Engineer: The target is shikimate kinase from an Acidimicrobiia bacterium.

Target sequence: MNLWLVGMMGSGKTTVGRVVAARTDRPFRDVDLIVAERLGTSIPDLWQRDGEDSFRAIESAIIGELASGSGAIISTGGGAILREGNRNAMRRTGTVVWLQATAPVLASRVGGSLDRPVLGGGGEGRLAELLEDRAAAYEEAAHHTVNTDGRTPAEVADEVAAWV

Starting minibinder sequence: MSEEELEELVEKSNEYVEEQFEYFFEKMGDEKDPDKFFMFLFEAAENLQDEFIAKIMDMGGDDVEEIFERFEDNFNDAFNSVVERYEEKQQ

Folding the sequences together gives this model.
């Protein structure tokens, strides 16, 4: 069985996932890195050339490849859960953990701090909208939800490792 | 690593991050749909961040936390610059 980490950008999936992998002596896989390595091109080039659907198709193909294996800790991109096929593949082949955070916390981790609201002009609002649009999909995909607000990656990893 | 090696690594990493965000803006800055622009931006930023985290953690050693902290500061500044430039064009 695999452990699948899902959640928005800024939730700490890769950092938490690498800590969990080390603590459980399991390989770590990052879908976003595998996409980048396989394509040998930047995400802007792919999106501009072939559109969002092409990126999502490659993302889904890689998720399907990882789902055919077992025993890995797998970090997924924030939008991977948008396709029902991806959610189904993850749930069939492992435990899905949603690393949950509120939009202000996510924004502070990605584009600024709560006391320096650079994203307040639009970025935090966009991130909140994206989270609102995706929340049902995260909830449907997840076997467990771990709130990350105010917690270190090590504290989060302790809880997540229990389901490995 | 020596302090000189650390500074060079941080400088090269910062230049790479800045180049990647500038390239993103060059390709996507004229996108008329803000929802599409931000969706693309967040996906590209997550990918770039994951790439750099993997490189730092693979190096290991006593400097990992300092490198990561310096990376985050520059990464966030470059990201926010792209957001600000895009929003200015929409007005």
């Amino acid at each position: 069985m695999n452990l699948w980490l899902v959640g928005m950008m800024g939730s700490g999936k890769t950092t938490v996932g690498r800590v969990v992998a080390a603590r459980t002596d399991r390989p770590f896989r990052d879908v976003d890195l595998i996409v980048a390595e396989r394509l040998g091109t930047s995400i802007p080039d792919l999106w501009q050339r072939d559109g969002e659907d092409s990126f999502r198709a490659i993302e889904s193909a890689i998720i399907g490849e990882l789902a055919s294996g077992s025993g890995a800790i797998i970090s997924t991109g924030g939008g991977a859960i948008l396709r029902e096929g991806n959610r189904n593949a993850m749930r069939r082949t492992g435990t899905v953990v949603w690393l949950q955070a509120t939009a202000p916390v996510l924004a502070s981790r990605v584009g600024g701090s709560l006391d320096r609201p650079v994203l307040g002009g639009g970025g935090e609002g966009r991130l909140a909208e994206l989270l609102e649009d995706r929340a049902a999909a995260y909830e449907e995909a997840a076997h467990h939800t771990v709130n990350t607000d105010g917690r270190t990656p090590a504290e989060v990893a302790d809880e997540v490792a229990a389901w490995v | 690593m020596s302090e000189e090696e650390l500074e060079e690594l941080v400088e090269k990493s910062n230049e790479y991050v800045e180049e990647q965000f500038e390239y993103f803006f060059e390709k996507m800055g004229d996108e008329k749909d803000p929802d599409k622009f931000f969706m693309f931006l967040f996906e590209a930023a997550e990918n770039l961040q994951d790439e750099f985290i993997a490189k730092i953690m693979d190096m290991g050693g006593d400097d990992v936390e300092e490198i990561f902290e310096r990376f985050e500061d520059n990464f966030n500044d470059a990201f926010n610059s792209v957001v600000e430039r895009y929003e200015e064009k929409q007005q």

What is the site like?

Analyst: It combines charged target residues, including K13, R18, D30, D32 and R134, with glycine-rich loops and nonpolar side chains such as M9, W47 and L127. The binder meets it mainly with its second and third helices. All structures and binding changes here are computed predictions, not laboratory observations.

Engineer: What does E88K do?

Analyst: E88, in the binder's third helix, has no stable contact with the target. Reversing its charge is predicted to be neutral. The lysine finds no partner either, and the starting design remains the current lead.

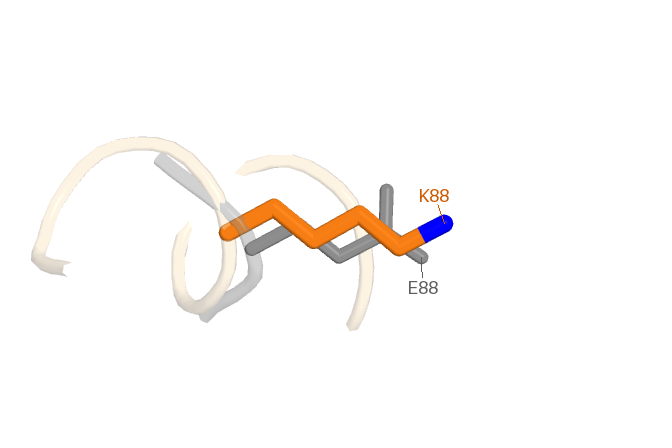
E88K, with no target residue near enough to draw; close-ups show old side chains in gray, new ones in orange and target residues in blue. Here and below, any dashes link polar atoms that lie close in one sampled model; the description keeps to bonds found in a majority of the models.

Engineer: And D50Y, in the second helix?

Analyst: D50 hydrogen-bonds to target T14 and lies against D30 and L33, near the negative charges of both D30 and D32. The replacement is predicted to be strongly deleterious. No reliable binding pose emerges, so the reason is uncertain, but a tyrosine ring may be too large for this polar spot.

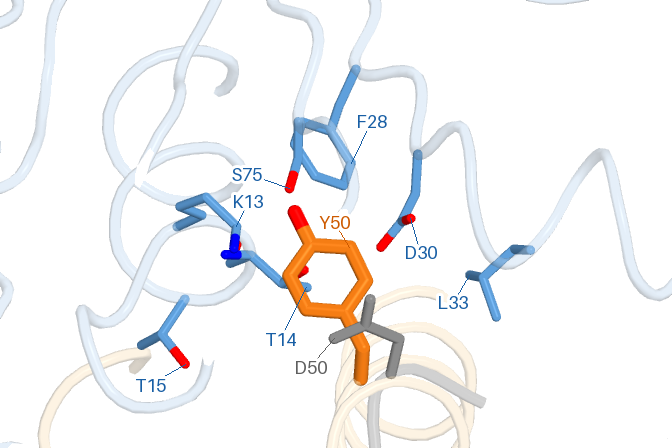
D50Y laid onto the earlier design's pose, near target T14, D30 and L33.

Engineer: What about A54N, one turn along?

Analyst: A54 only grazes target R18 and L33. Asparagine is predicted to be strongly beneficial, and this mutant becomes the current lead. N54 hydrogen-bonds to R18 and D30 and rests against L33. Its amide can both accept and donate hydrogen bonds, which probably suits these oppositely charged neighbors.

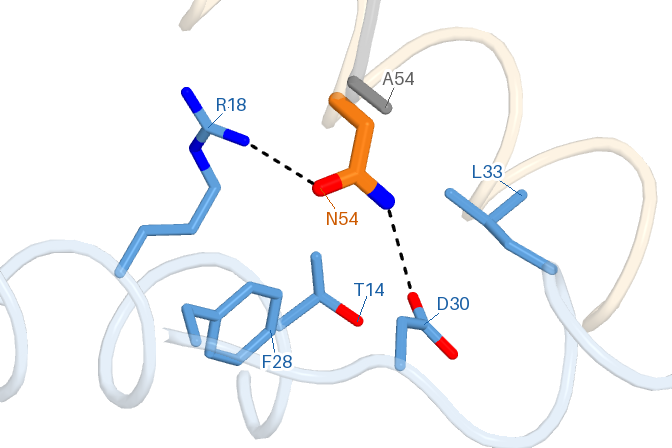
A54N with target R18, D30 and L33.

Engineer: How does E46D fare?

Analyst: E46 forms a salt bridge with target K13, hydrogen-bonds to the G78 backbone and touches M9 and G77. The prediction is strongly deleterious. Aspartate keeps the salt bridge but loses G77 and G78, suggesting that reach matters as well as charge.

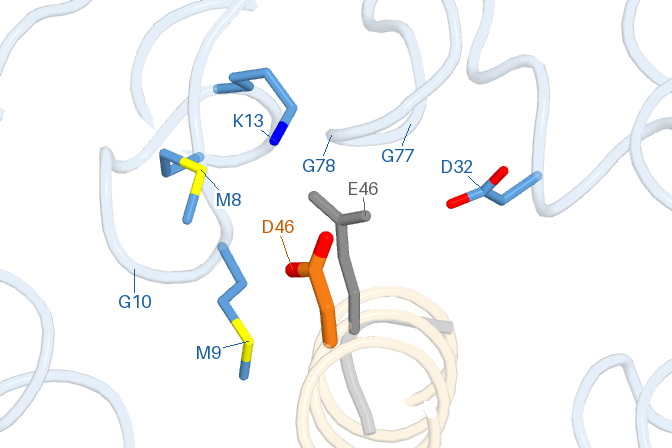
E46D with target M9, K13, G77 and G78.

Engineer: What happens with F79W?

Analyst: F79, in the third helix, rests on target V110. Tryptophan is predicted to be deleterious. It keeps V110 and adds M9 and G111, so the contacts do not explain the result.

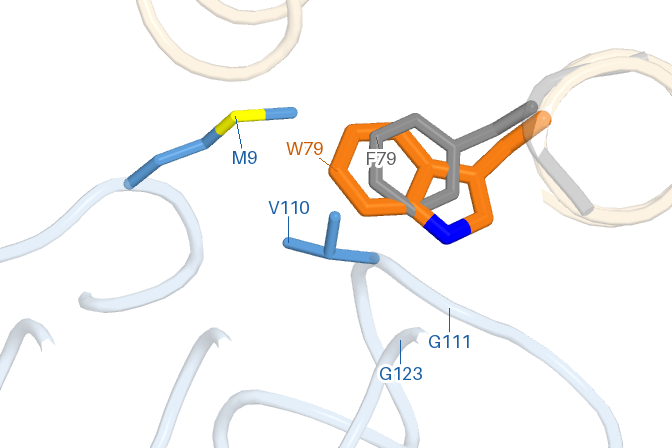
F79W with target M9, V110 and G111.

Engineer: Suppose F42L, Q49E and N76F come together?

Analyst: In the second helix, F42 touches target R126, L127 and L130, and Q49 touches M9. In the third, N76 meets V110 and G111. The combination is predicted to be beneficial, and all three replacements enter the current lead.

The pose shifts. L42 lies against target L127, L131 and R134, E49 hydrogen-bonds to the G10 backbone, and F76 contacts M9, G10, R109 and V110. Better nonpolar packing and the new bond may both help, but no single replacement can take the credit.

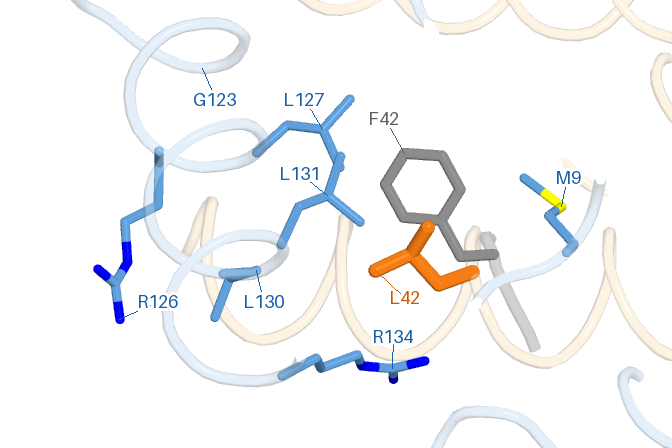
F42L with target R126, L127, L130, L131 and R134.

Engineer: What about V83M?

Analyst: V83, in the third helix, now sits against target L127. Methionine is predicted to be deleterious. It meets L119 instead, so the compact valine may be better placed to cover L127.

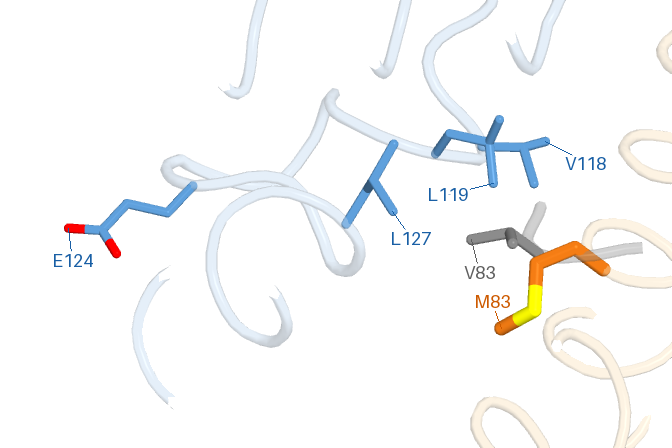
V83M with target L119 and L127.

Engineer: And E51M?

Analyst: E51, in the second helix, only brushes target L33. This one is predicted to be neutral, leaving the current lead unchanged. Methionine also just skims L33, probably too lightly for its nonpolar character to matter.

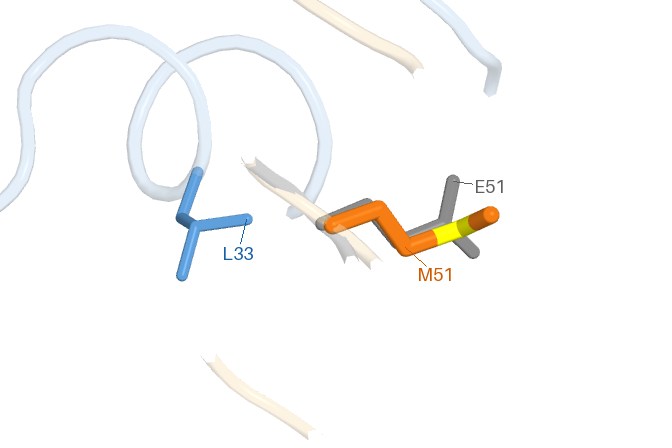
E51M with target L33.

Engineer: What if A44L joins E46D and F79W?

Analyst: A44, in the second helix, touches target P44. E46 has its contacts with K13, M9, G77 and G78, and F79 now lies on M9 and L127. Together the replacements are predicted to be deleterious.

In a shifted pose, L44 meets target I43 and W79 adds a hydrogen bond to the G123 backbone. D46 keeps K13 and, this time, G78, but loses M9 and G77. Both aspartate mutants thus miss G77, hinting that snug contact with that loop matters. The leucine's own effect is unknown.

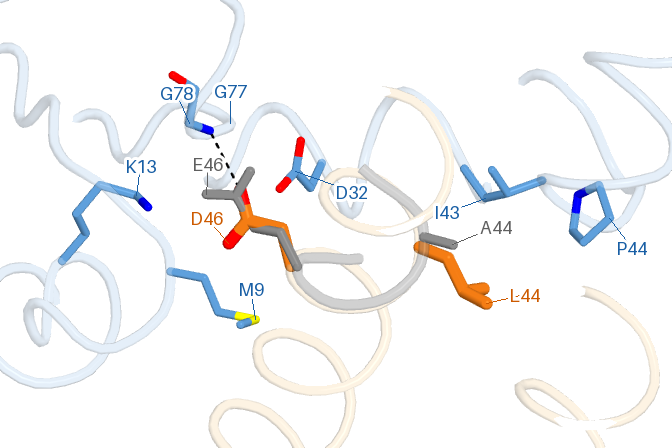
E46D and A44L with target K13, I43, P44, G77 and G78.

Engineer: How about A45F, N47K and F76I?

Analyst: In the second helix, A45 touches target M9 and N47 touches I43, while F76 spans M9, G10, R109 and V110. The predicted effect is deleterious. The pose moves, F45 adds target R109, and K47 forms a salt bridge with D32, but I76 keeps only R109. Lost packing or the displacement may outweigh the gains, though the replacements cannot be judged separately.

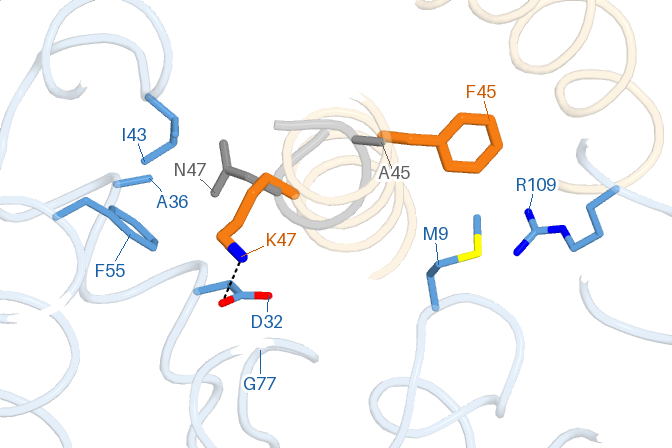
N47K and A45F with target M9, D32, I43, F55 and R109.

Engineer: What does M39N do?

Analyst: M39, in the second helix, lies against target W47 and L130. Asparagine is predicted to be neutral, so the current lead keeps methionine. N39 retains W47 and trades L130 for a hydrogen bond to R134, plausibly an even exchange.

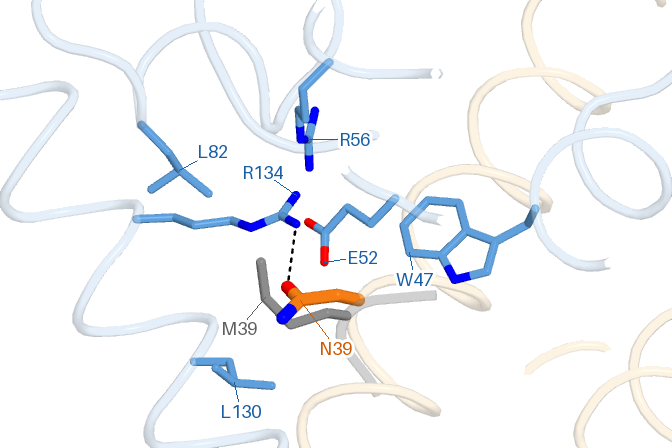
M39N with target W47, L130 and R134.

Engineer: And D50E with I53P and E87Y?

Analyst: D50 hydrogen-bonds to target T14, and I53 leans on the same residue. E87, in the third helix, grazes G121. This mutant is predicted to be deleterious.

E50 swaps T14 for a salt bridge with target K13, while P53 and Y87 make only glancing contacts. Binder N54 also loses its backbone hydrogen bond to target R18. Proline may distort the helix there, but its effect is not isolated.

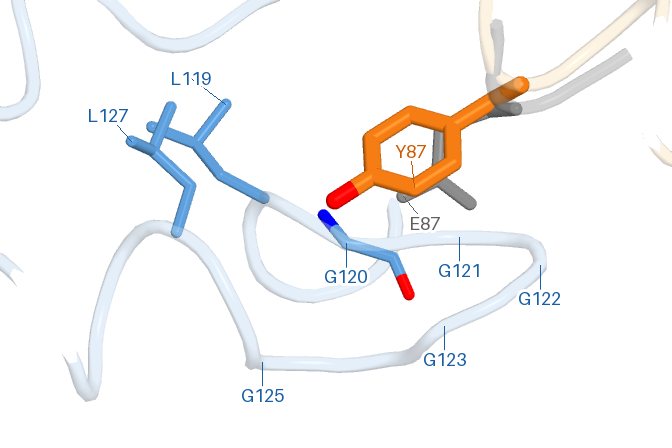
E87Y with target L119, G121, G122, G123 and L127.

Engineer: What about F40L?

Analyst: F40, in the second helix, covers target P44, W47 and Q48. The prediction is neutral, and the current lead stands. Leucine keeps only W47, which suggests that the ring's wider coverage is dispensable.

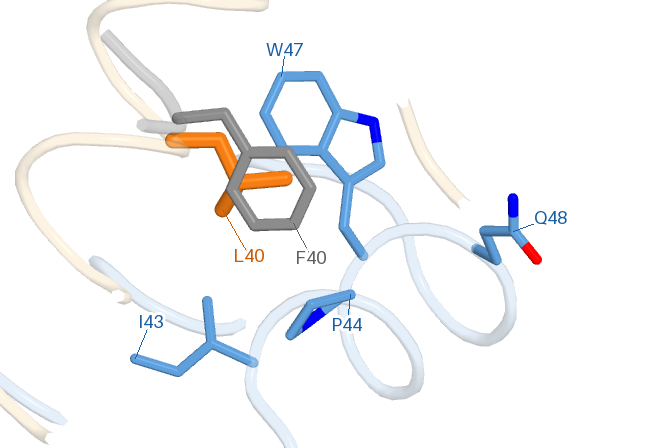
F40L with target P44, W47 and Q48.

Engineer: What if D50E comes with E51W and F76I?

Analyst: D50 has its bond to target T14, E51 brushes L33, and F76 sits among M9, G10, R109 and V110. The set is predicted to be strongly deleterious.

E50 keeps T14 but now presses against target D32, another acid. W51 finds no lasting contact. I76 meets L106, R109 and V110 but, as before, misses M9 and G10. Charge repulsion and the missing ring are both plausible causes.

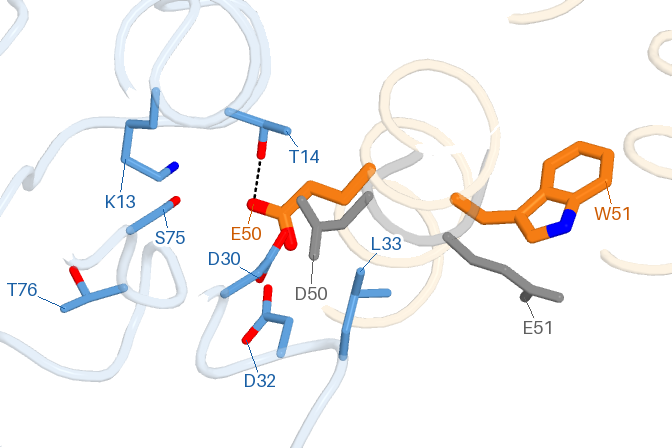
D50E and E51W with target T14, D30, D32 and L33.

Engineer: And E72L?

Analyst: E72, in the third helix, makes only slight contact with target R109. Leucine is predicted to be neutral and is not carried forward. It has no stable contact, so there is probably little to gain or lose here.

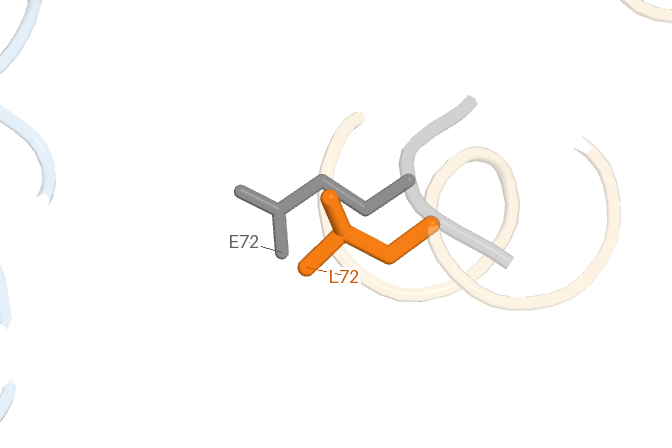
E72L, with no target residue near enough to draw.

Engineer: Which design comes out best overall?

Analyst: The current lead, carrying A54N, F42L, Q49E and N76F. Its modelled interface is confident, and it is predicted to bind far better than the starting design.

Final sequence: MSEEELEELVEKSNEYVEEQFEYFFEKMGDEKDPDKFFMFLLEAAENLEDEFINKIMDMGGDDVEEIFERFEDNFFDAFNSVVERYEEKQQ

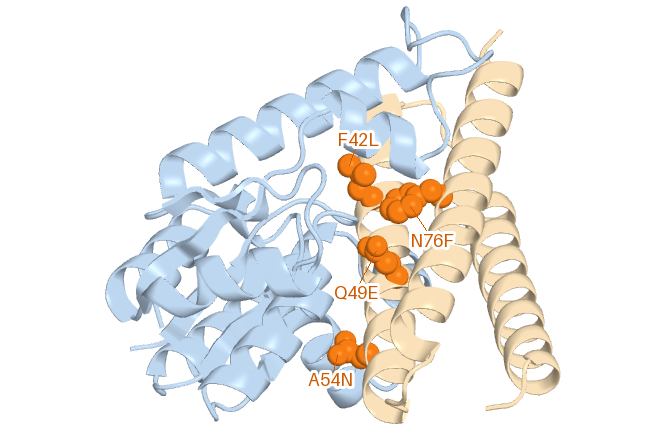
The final complex, with the target in pale blue, the binder in pale orange and side chains that differ from the start as orange spheres.

Engineer: So what does this target want from a binder?

Analyst: The predictions favor well-fitted polar side chains along the binder's second helix: glutamate at 46 to reach target K13 and the G77–G78 loop, a small residue such as aspartate at 50 beside T14, and asparagine at 54 between R18 and D30. Binder E43 also pairs with target R56 and R134, though no mutant tests it.

They also favor nonpolar cover for target M9, V110 and L127 from binder L42, F76, F79 and V83, with the caveat that L42 and F76 are supported only as a set with E49. Binder positions 39, 40, 51, 72 and 88 tolerate the single replacements tried.

The changes to avoid are shortening E46 and enlarging D50, F79 or V83. Proline at 53 and isoleucine at 76 are suspect, although they appear only in combinations. Throughout, fit seems to matter more than simply adding contacts.